Side-chain swaps in a minibinder against a Roseivirga DUF1795 protein

A phenylalanine on a helix of the target, a DUF1795 domain-containing protein from Roseivirga, marks the site studied here. Around it lie valines, serines and glutamines from that helix and the neighbouring strands. The binder is a two-helix minibinder of 64 residues. All structures and binding outcomes below are computed predictions, not measurements.

Target sequence: MFLKMILPAILGVLLMPSQLSSNNESENLLYSIGDELEYLAQNGKFGITMPGEYTVSKVVGESTNTIKVTSTIGEETYLFSWTLHTELLGDHKGLADVSLESFNEQVQGDILNQDIYKYKSNEGKKATISLMEGQAICFYRVILMEQYQFQMVVVTGDTELDEAGKKFLDSFKYSE

Starting binder: SEIEERRRAAQRTYRALKRLARELEEEGDDDDEEAEREVRKLIIYYEVILATFDLVDALIEALQ

Modelled complex:
């Protein structure tokens, strides 16, 4: 009796690794129970620590590719995105403003506050954005370095950013 | 959807700016050089805007 019930559960676990290995995601996601998972790109040039299992997808544009790294844990969504542009990006502070304004317009958000996001010698933008007339709060960061545009998002139904969300946003790293 | 329409409008503007930059490059006089720099700055701005549409798409998908 119990042997028949155990076998389906074991087979279910064994079948999931093959589906995850067919994506751009880390094939070790199933084996990192309860632990944060590091996402690294471009031979370790940059990355972020995801709060759990995540998915990776790629959008191929006319001249750029955008990589999206997404994790949903409980009622919170964590998103890291990076884009390699075709030219060196001048005016990083102005472009960060453009990115924030465009993001807020597209999500039809209400910016509650915004400030300079400092990372080493680089400056981007960070903002707290009310979504769906206050039903959700979005914590947004953008920073541009060389030809890269990095964006980070935490969406929560709560009124404030918890320690997991703060740790995610603060875990971004870039090797100049 | 409204987001899709805004994306297509941004794409059309981006493509128009790229065409204009090519035309200015082919002429090569002094006034065209300054105008070409300004147009290329706008091209970069629209590349950043289009990449942000890609992030928003991922966010909407994740929230569903």
């Amino acid at each position: 009796m119990f042997l028949k019930m155990i076998l389906p559960a074991i087979l279910g676990v064994l079948l999931m690794p093959s589906q995850l290995s067919s994506n751009n995601e880390s094939e070790n996601l199933l084996y990192s129970i309860g632990d944060e998972l590091e996402y690294l790109a471009q031979n370790g040039k940059f990355g972020i620590t995801m709060p759990g299992e995540y998915t990776v997808s790629k959008v191929v544009g006319e001249s750029t590719n955008t990589i999206k790294v997404t994790s949903t844990i409980g009622e919170e969504t964590y998103l890291f995105s990076w884009t390699l542009h075709t030219e060196l990006l001048g005016d990083h502070k102005g472009l960060a403003d453009v990115s924030l304004e465009s993001f807020n317009e597209q999500v039809q958000g209400d910016i509650l506050n915004q400030d300079i996001y400092k990372y080493k010698s680089n400056e981007g933008k960070k903002a707290t954005i009310s979504l769906m007339e206050g039903q959700a709060i979005c914590f947004y960061r953008v920073i541009l370095m060389e030809q890269y545009q990095f964006q980070m998002v935490v969406v929560t139904g709560d009124t404030e950013l918890d320690e997991a969300g703060k740790k995610f946003l603060d875990s971004f790293k870039y090797s100049e | 959807s409204e987001i899709e329409e805004r994306r297509r409008a941004a794409q059309r503007t981006y493509r128009a700016l790229k065409r204009l930059a090519r035309e200015l490059e082919e002429e090569g006089d002094d006034d065209d050089e300054e105008a070409e720099r300004e147009v290329r700055k706008l091209i970069i701005y629209y590349e950043v805007i289009l990449a942000t549409f890609d992030l928003v798409d991922a966010l909407i998908e994740a929230l569903q």

The binder's second helix supplies most of the starting interface, with T52, L55, V56 and L59 surrounding target F103. Its first helix adds mainly polar contacts through R6, Y14 and R15. Each design is made from the best so far, called the incumbent, and compared with it.

Design 1. The F53M/D54E variant shows essentially unchanged predicted binding. Methionine rests against target Q106 as phenylalanine does, while glutamate stays against target V59 and T66 but lacks the aspartate's hydrogen bond to T66. Neither the ring nor that bond appears essential, and the starting binder remains the incumbent.

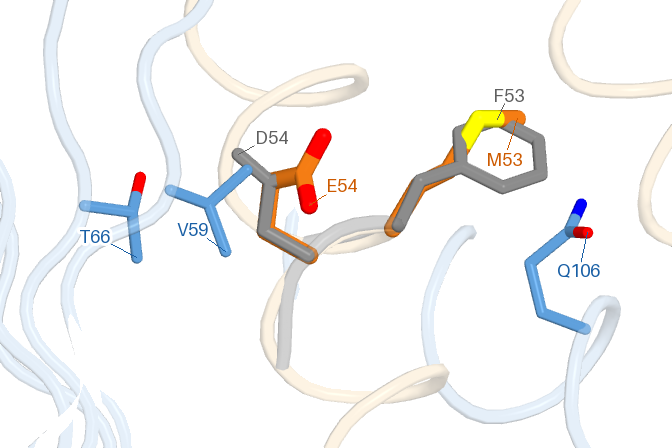
F53M/D54E is shown near target V59, T66 and Q106, with old side chains gray, new ones orange and target residues blue. Each close-up shows one of several predicted models, with close polar atoms joined by dashes; a bond that most other predictions lack is treated as absent in the text.

Design 2. If the binder undergoes I44P/A58W, its complex is predicted to form far less readily. Residue 44 moves from target L95 to E87, and residue 58 leaves target K68 and L79 for T70 and T77. Binder L59 and L63 also lose target V153 and V155, respectively. Proline may distort the helix, or tryptophan may lever it away; the pair cannot tell us which.

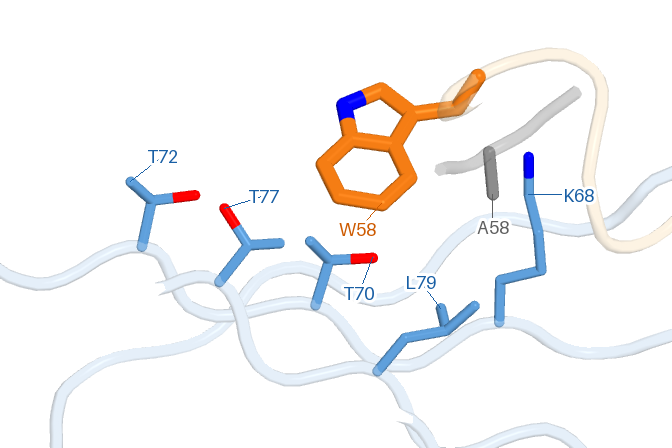
A58W is shown with target K68, T70, T72, T77 and L79.

Design 3. If D31G is engineered into the binder, the target is expected to find it much the same partner. Neither residue makes lasting contact with the target, and this early part of the second helix seems to tolerate glycine. The swap is not kept.

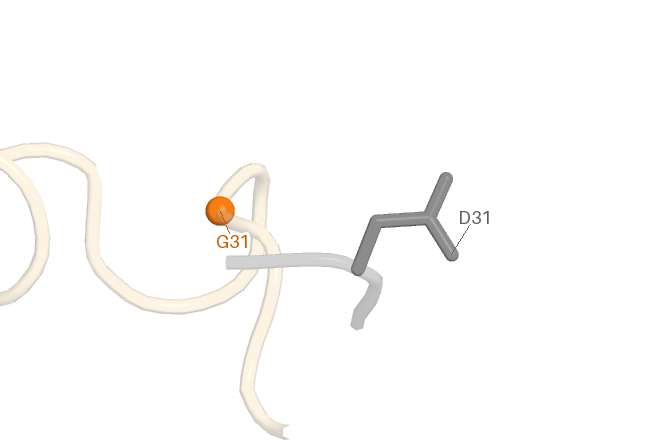
D31G is shown with the old binder overlaid on the new pose and no target residue nearby.

Design 4. With E26A in place, predicted binding stays level. This first-helix position is out of steady contact with the target before and after, so its charge appears dispensable. The incumbent stands.

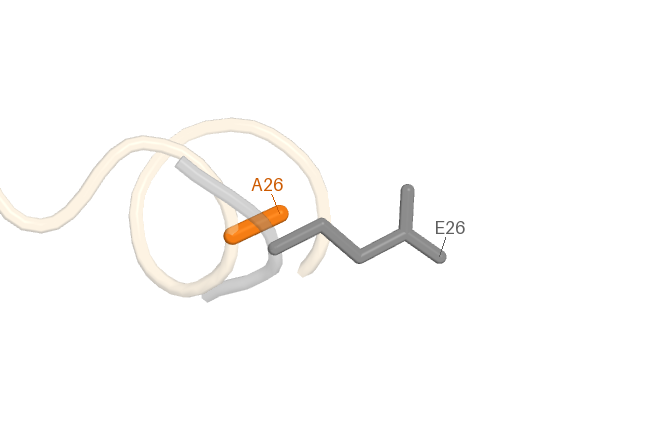
E26A is shown with no target residue close enough to draw.

Design 5. The A62G variant shows greatly reduced predicted binding. Alanine only grazes target T70, T72 and T77, and glycine grazes T77 alone, a difference too small to explain the result. Glycine's flexibility may loosen the end of the helix, which carries the contacting residues L59 and L63.

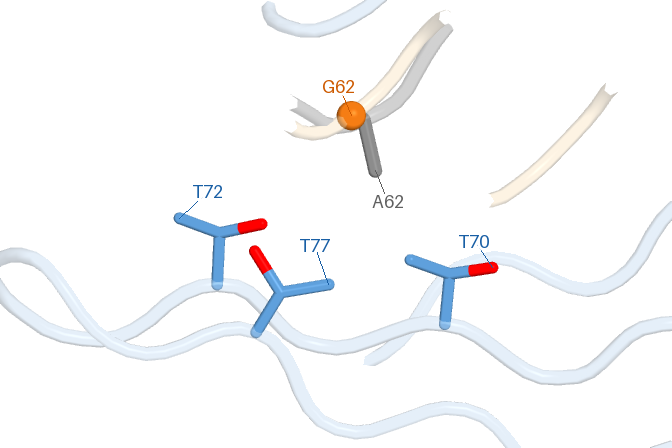
A62G is shown beside target T70, T72 and T77.

Design 6. If the binder undergoes R15Y, the modelled complex forms about as readily. Tyrosine still lies against target E62, with a hydrogen bond replacing the arginine's salt bridge. One polar contact apparently substitutes for the other, and R15 stays.

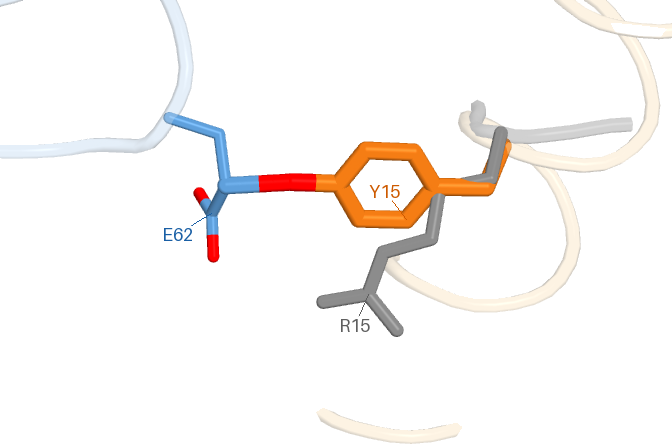
R15Y is shown beside target E62.

Design 7. If A58L is introduced, the target is predicted to find the binder a far looser partner. Leucine keeps alanine's contacts with target K68 and L79 and adds T70, but binder L59 loses target V153, and binder V48 loses its backbone hydrogen bond to target Q149. A branched hydrophobic group here may shift the helix, gaining local contact at a cost elsewhere.

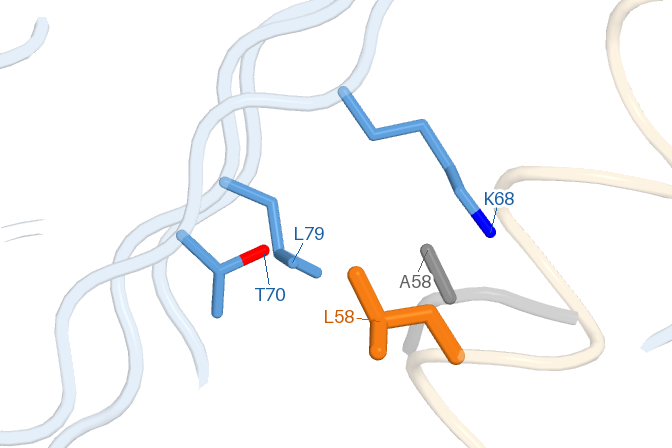
A58L is shown with target K68, T70 and L79.

Design 8. With A58E/A62T in place, computed binding stays level. Glutamate retains the contacts of A58 and adds a salt bridge to target K68 and a hydrogen bond to T70, while threonine settles against target T77. Position 58 can therefore hold more than alanine, at least alongside T62, perhaps because a flexible, charged side chain suits its polar neighbours. Neither swap is adopted.

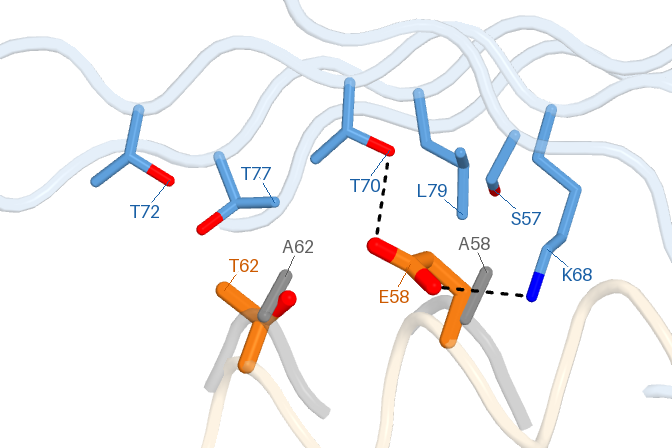
A58E/A62T is shown with target S57, K68, T70, T72, T77 and L79.

Design 9. The Y45K/T52S variant shows about the same predicted binding. Lysine keeps target V98 but gives up the tyrosine's contact with L95 and hydrogen bond to D91. Serine still touches target F103 and bonds to S102 instead of S99 and Q149. New hydrogen bonds elsewhere, including binder E47 to target T86, may offset the losses. The incumbent is unchanged.

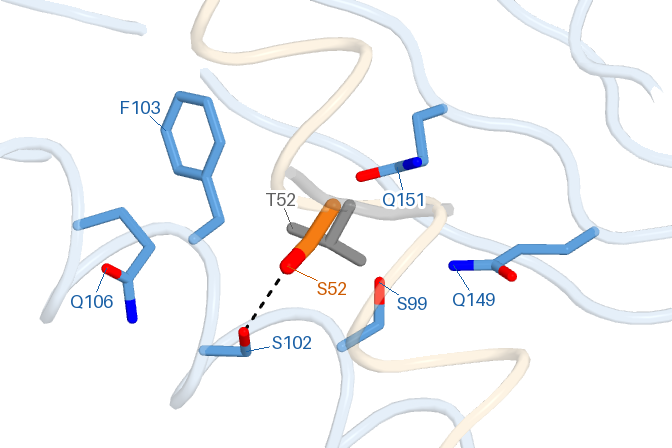
T52S is shown with target S99, S102, F103, Q106, Q149 and Q151.

Design 10. If the binder undergoes L59M, its complex is expected to form as readily as before. Methionine holds target F103 and V155 and trades V153 for L79 and V107. This hydrophobic patch seems to accept either shape, and leucine is retained.

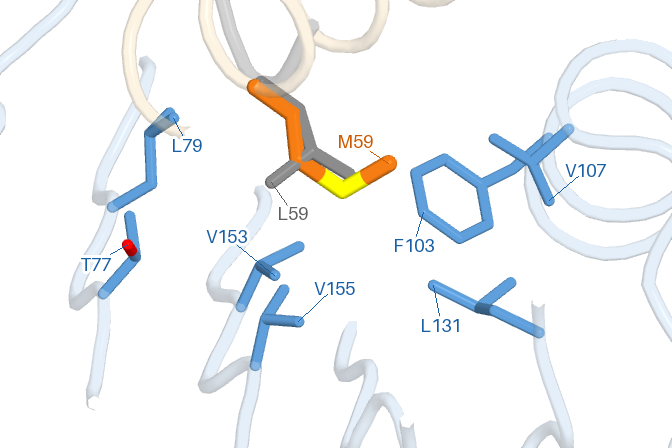
L59M is shown among target T77, L79, F103, V107, L131, V153 and V155.

Design 11. Engineering in V48I/T52L makes the binder a much looser partner in the prediction. Residue 48 gains target H85 but loses L95 and its backbone hydrogen bond to Q149. Leucine at 52 forfeits the threonine's hydrogen bonds to target S99 and Q149, and lies against S99, S102 and Q151 without touching F103. It may be too large for this position, although the pair does not isolate it.

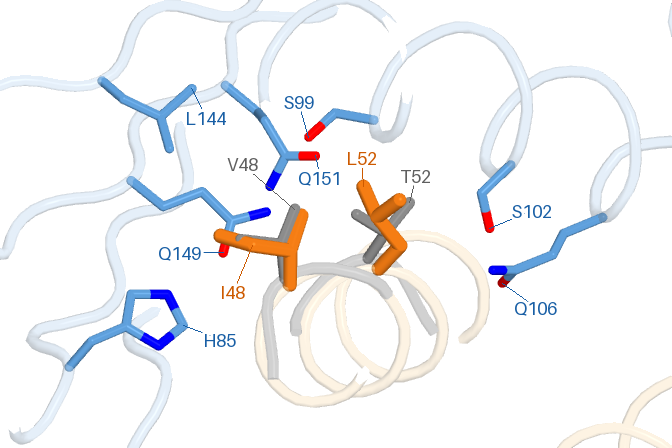
V48I/T52L is shown with target H85, S99, S102, Q106, L144, Q149 and Q151.

Design 12. With T52N/F53Y in place, predicted binding holds steady. Asparagine hydrogen-bonds to target S99, Q149 and Q151, and residue 53 adds a backbone hydrogen bond to target Q106. However, residue 52 no longer rests on target S102 and F103. The extra polar bonds may merely repay the lost packing, and the starting binder is still the incumbent.

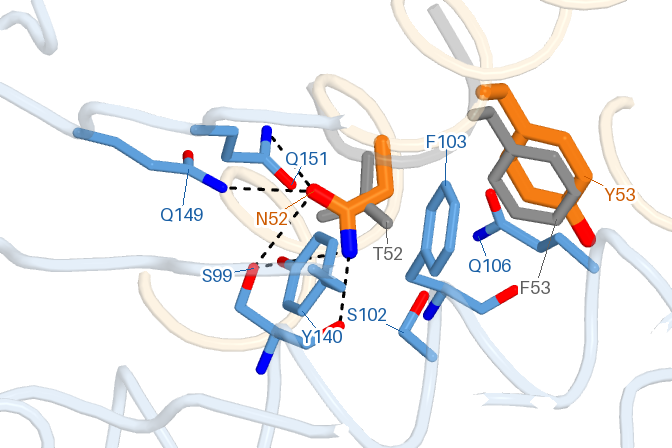
T52N/F53Y is shown with target S99, S102, F103, Q106, Y140, Q149 and Q151.

Design 13. The I49F/F53L variant shows sharply reduced predicted binding. Phenylalanine at 49 keeps target S102 but loses V98, whereas leucine at 53 preserves the contact with target Q106. Binder R6 also loses its hydrogen bond to the backbone of target E105. Since position 53 has tolerated other residues, I49F is the likelier cause, though this is unproven.

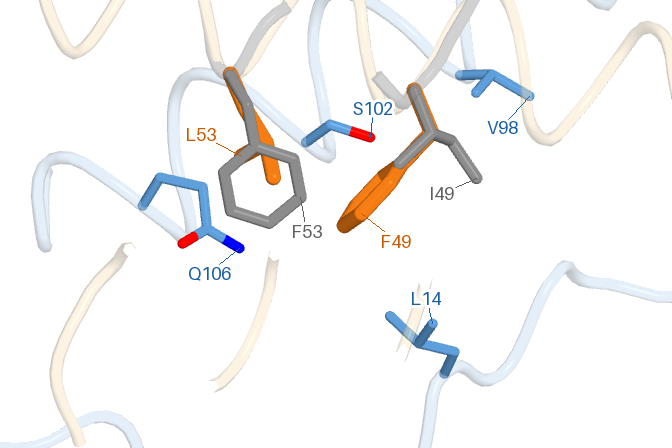
I49F/F53L is shown near target L14, V98, S102 and Q106, with the old binder overlaid on the new pose.

Design 14. If the binder undergoes Y14R/V48I, its complex is predicted to form more readily. Arginine exchanges the tyrosine's hydrogen bond to target S63 for a salt bridge with E62. Isoleucine keeps all the valine's contacts and, one carbon larger, also reaches target H85 and V98. Charge pairing, fuller packing or both may be responsible. This design becomes the incumbent, and its tolerance of I48 casts further suspicion on T52L in design 11.

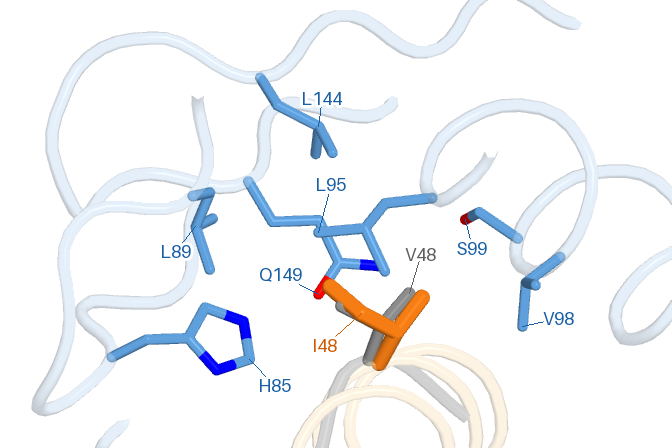
V48I is shown among target H85, L89, L95, V98, S99, L144 and Q149.

Design 15. If I49N is engineered into the new incumbent, the target is expected to find it a looser partner. Asparagine hydrogen-bonds to target S102 but loses the isoleucine's packing against V98 and S102. As with I49F, contact with V98 disappears, which suggests that it matters.

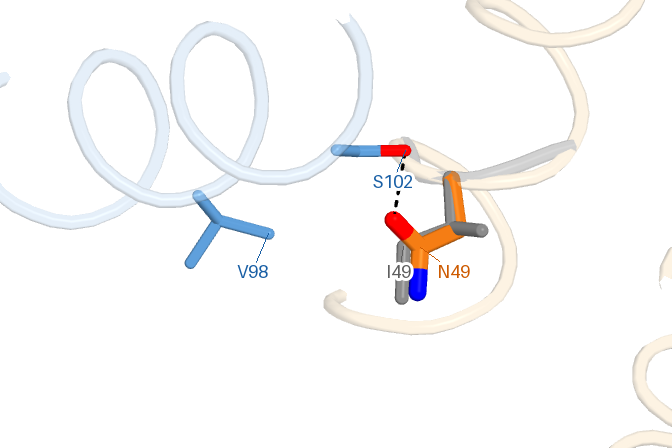
I49N is shown beside target V98 and S102.

Design 16. With A51G/V56L in place, predicted binding falls. Glycine gains a backbone hydrogen bond to target Q151 but loses the alanine's contact with T83. Leucine keeps target F103 and Q106 but misses V107, and binder T52 loses its hydrogen bonds. Either a more flexible helix or a poorer fit at 56 could account for the decline.

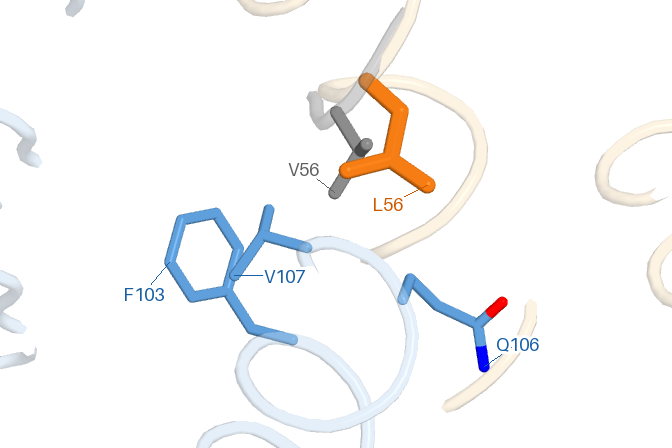
V56L is shown with target F103, Q106 and V107.

Design 17. The T52V variant shows improved predicted binding. In the incumbent, threonine hydrogen-bonds to target S99 and Q151 and touches S102 and F103. Valine has nearly the same shape, with a methyl for the hydroxyl, and nestles against S99, S102 and F103. It probably preserves the fit without the cost of burying a polar group. Binder A51 also gains a backbone hydrogen bond to target Q151, and binder R6 bonds to target Q106. The swap is carried forward.

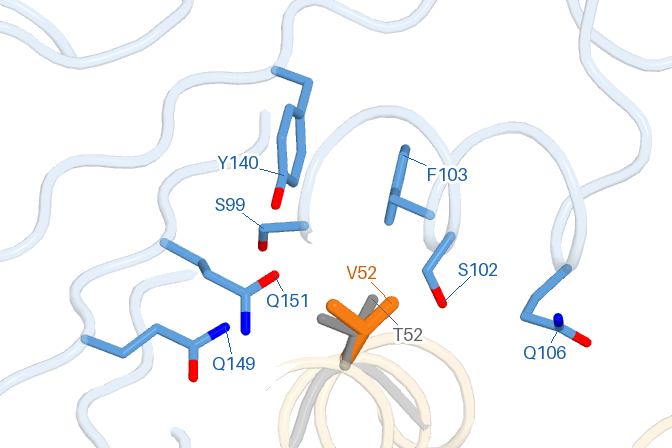
T52V is shown with target S99, S102, F103, Q106, Y140, Q149 and Q151.

Design 18. If the binder undergoes L50G, the modelled complex forms less readily. Neither residue has a steady target contact, so direct interactions do not explain the loss. Glycine in the middle of the binding stretch may destabilize the helix; elsewhere, binder R6 loses target Q106 and binder L59 loses target L79.

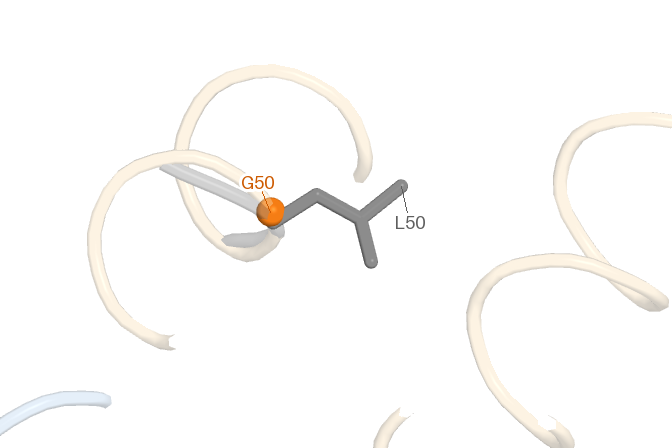
L50G is shown with no target residue close enough to draw.

The best binder overall is design 17, which carries Y14R/V48I/T52V and is predicted to bind better than the start.

Final binder: SEIEERRRAAQRTRRALKRLARELEEEGDDDDEEAEREVRKLIIYYEIILAVFDLVDALIEALQ

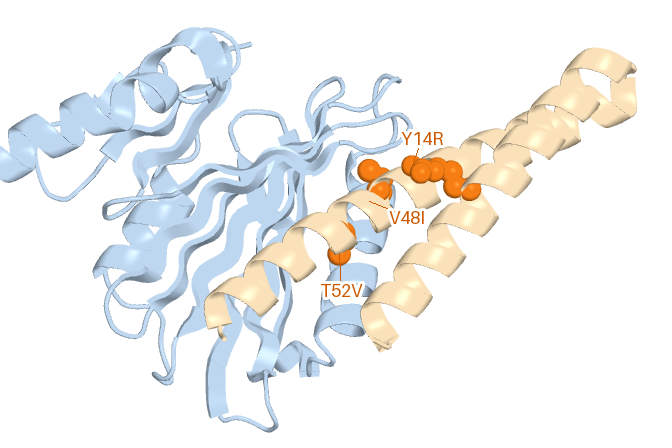
The whole final complex is shown with the target pale blue, the binder pale orange and the side chains changed from the start as orange spheres.

For this target, the predictions favor a helix with a closely fitted, mostly aliphatic face. Binder V52, L55, V56 and L59 surround target F103, while I44, Y45, I48 and I49 cover target L95 and V98. Position 52 does best with valine, although small polar residues are tolerated. Isoleucine suits 49, and leucine or methionine suits 59. Isoleucine at 48 and arginine at 14, facing target E62, are favored as a pair. Positions 15, 45, 53 and 54 accept some variation.

The predictions disfavor leucine at 58, where alanine serves, as does glutamate paired with T62. They also disfavor asparagine at 49 and glycine at 50 or 62, even though those last two positions make little or no target contact. Proline at 44, phenylalanine at 49, glycine at 51, leucine at 52 or 56 and tryptophan at 58 are suspect, but only on the evidence of paired swaps.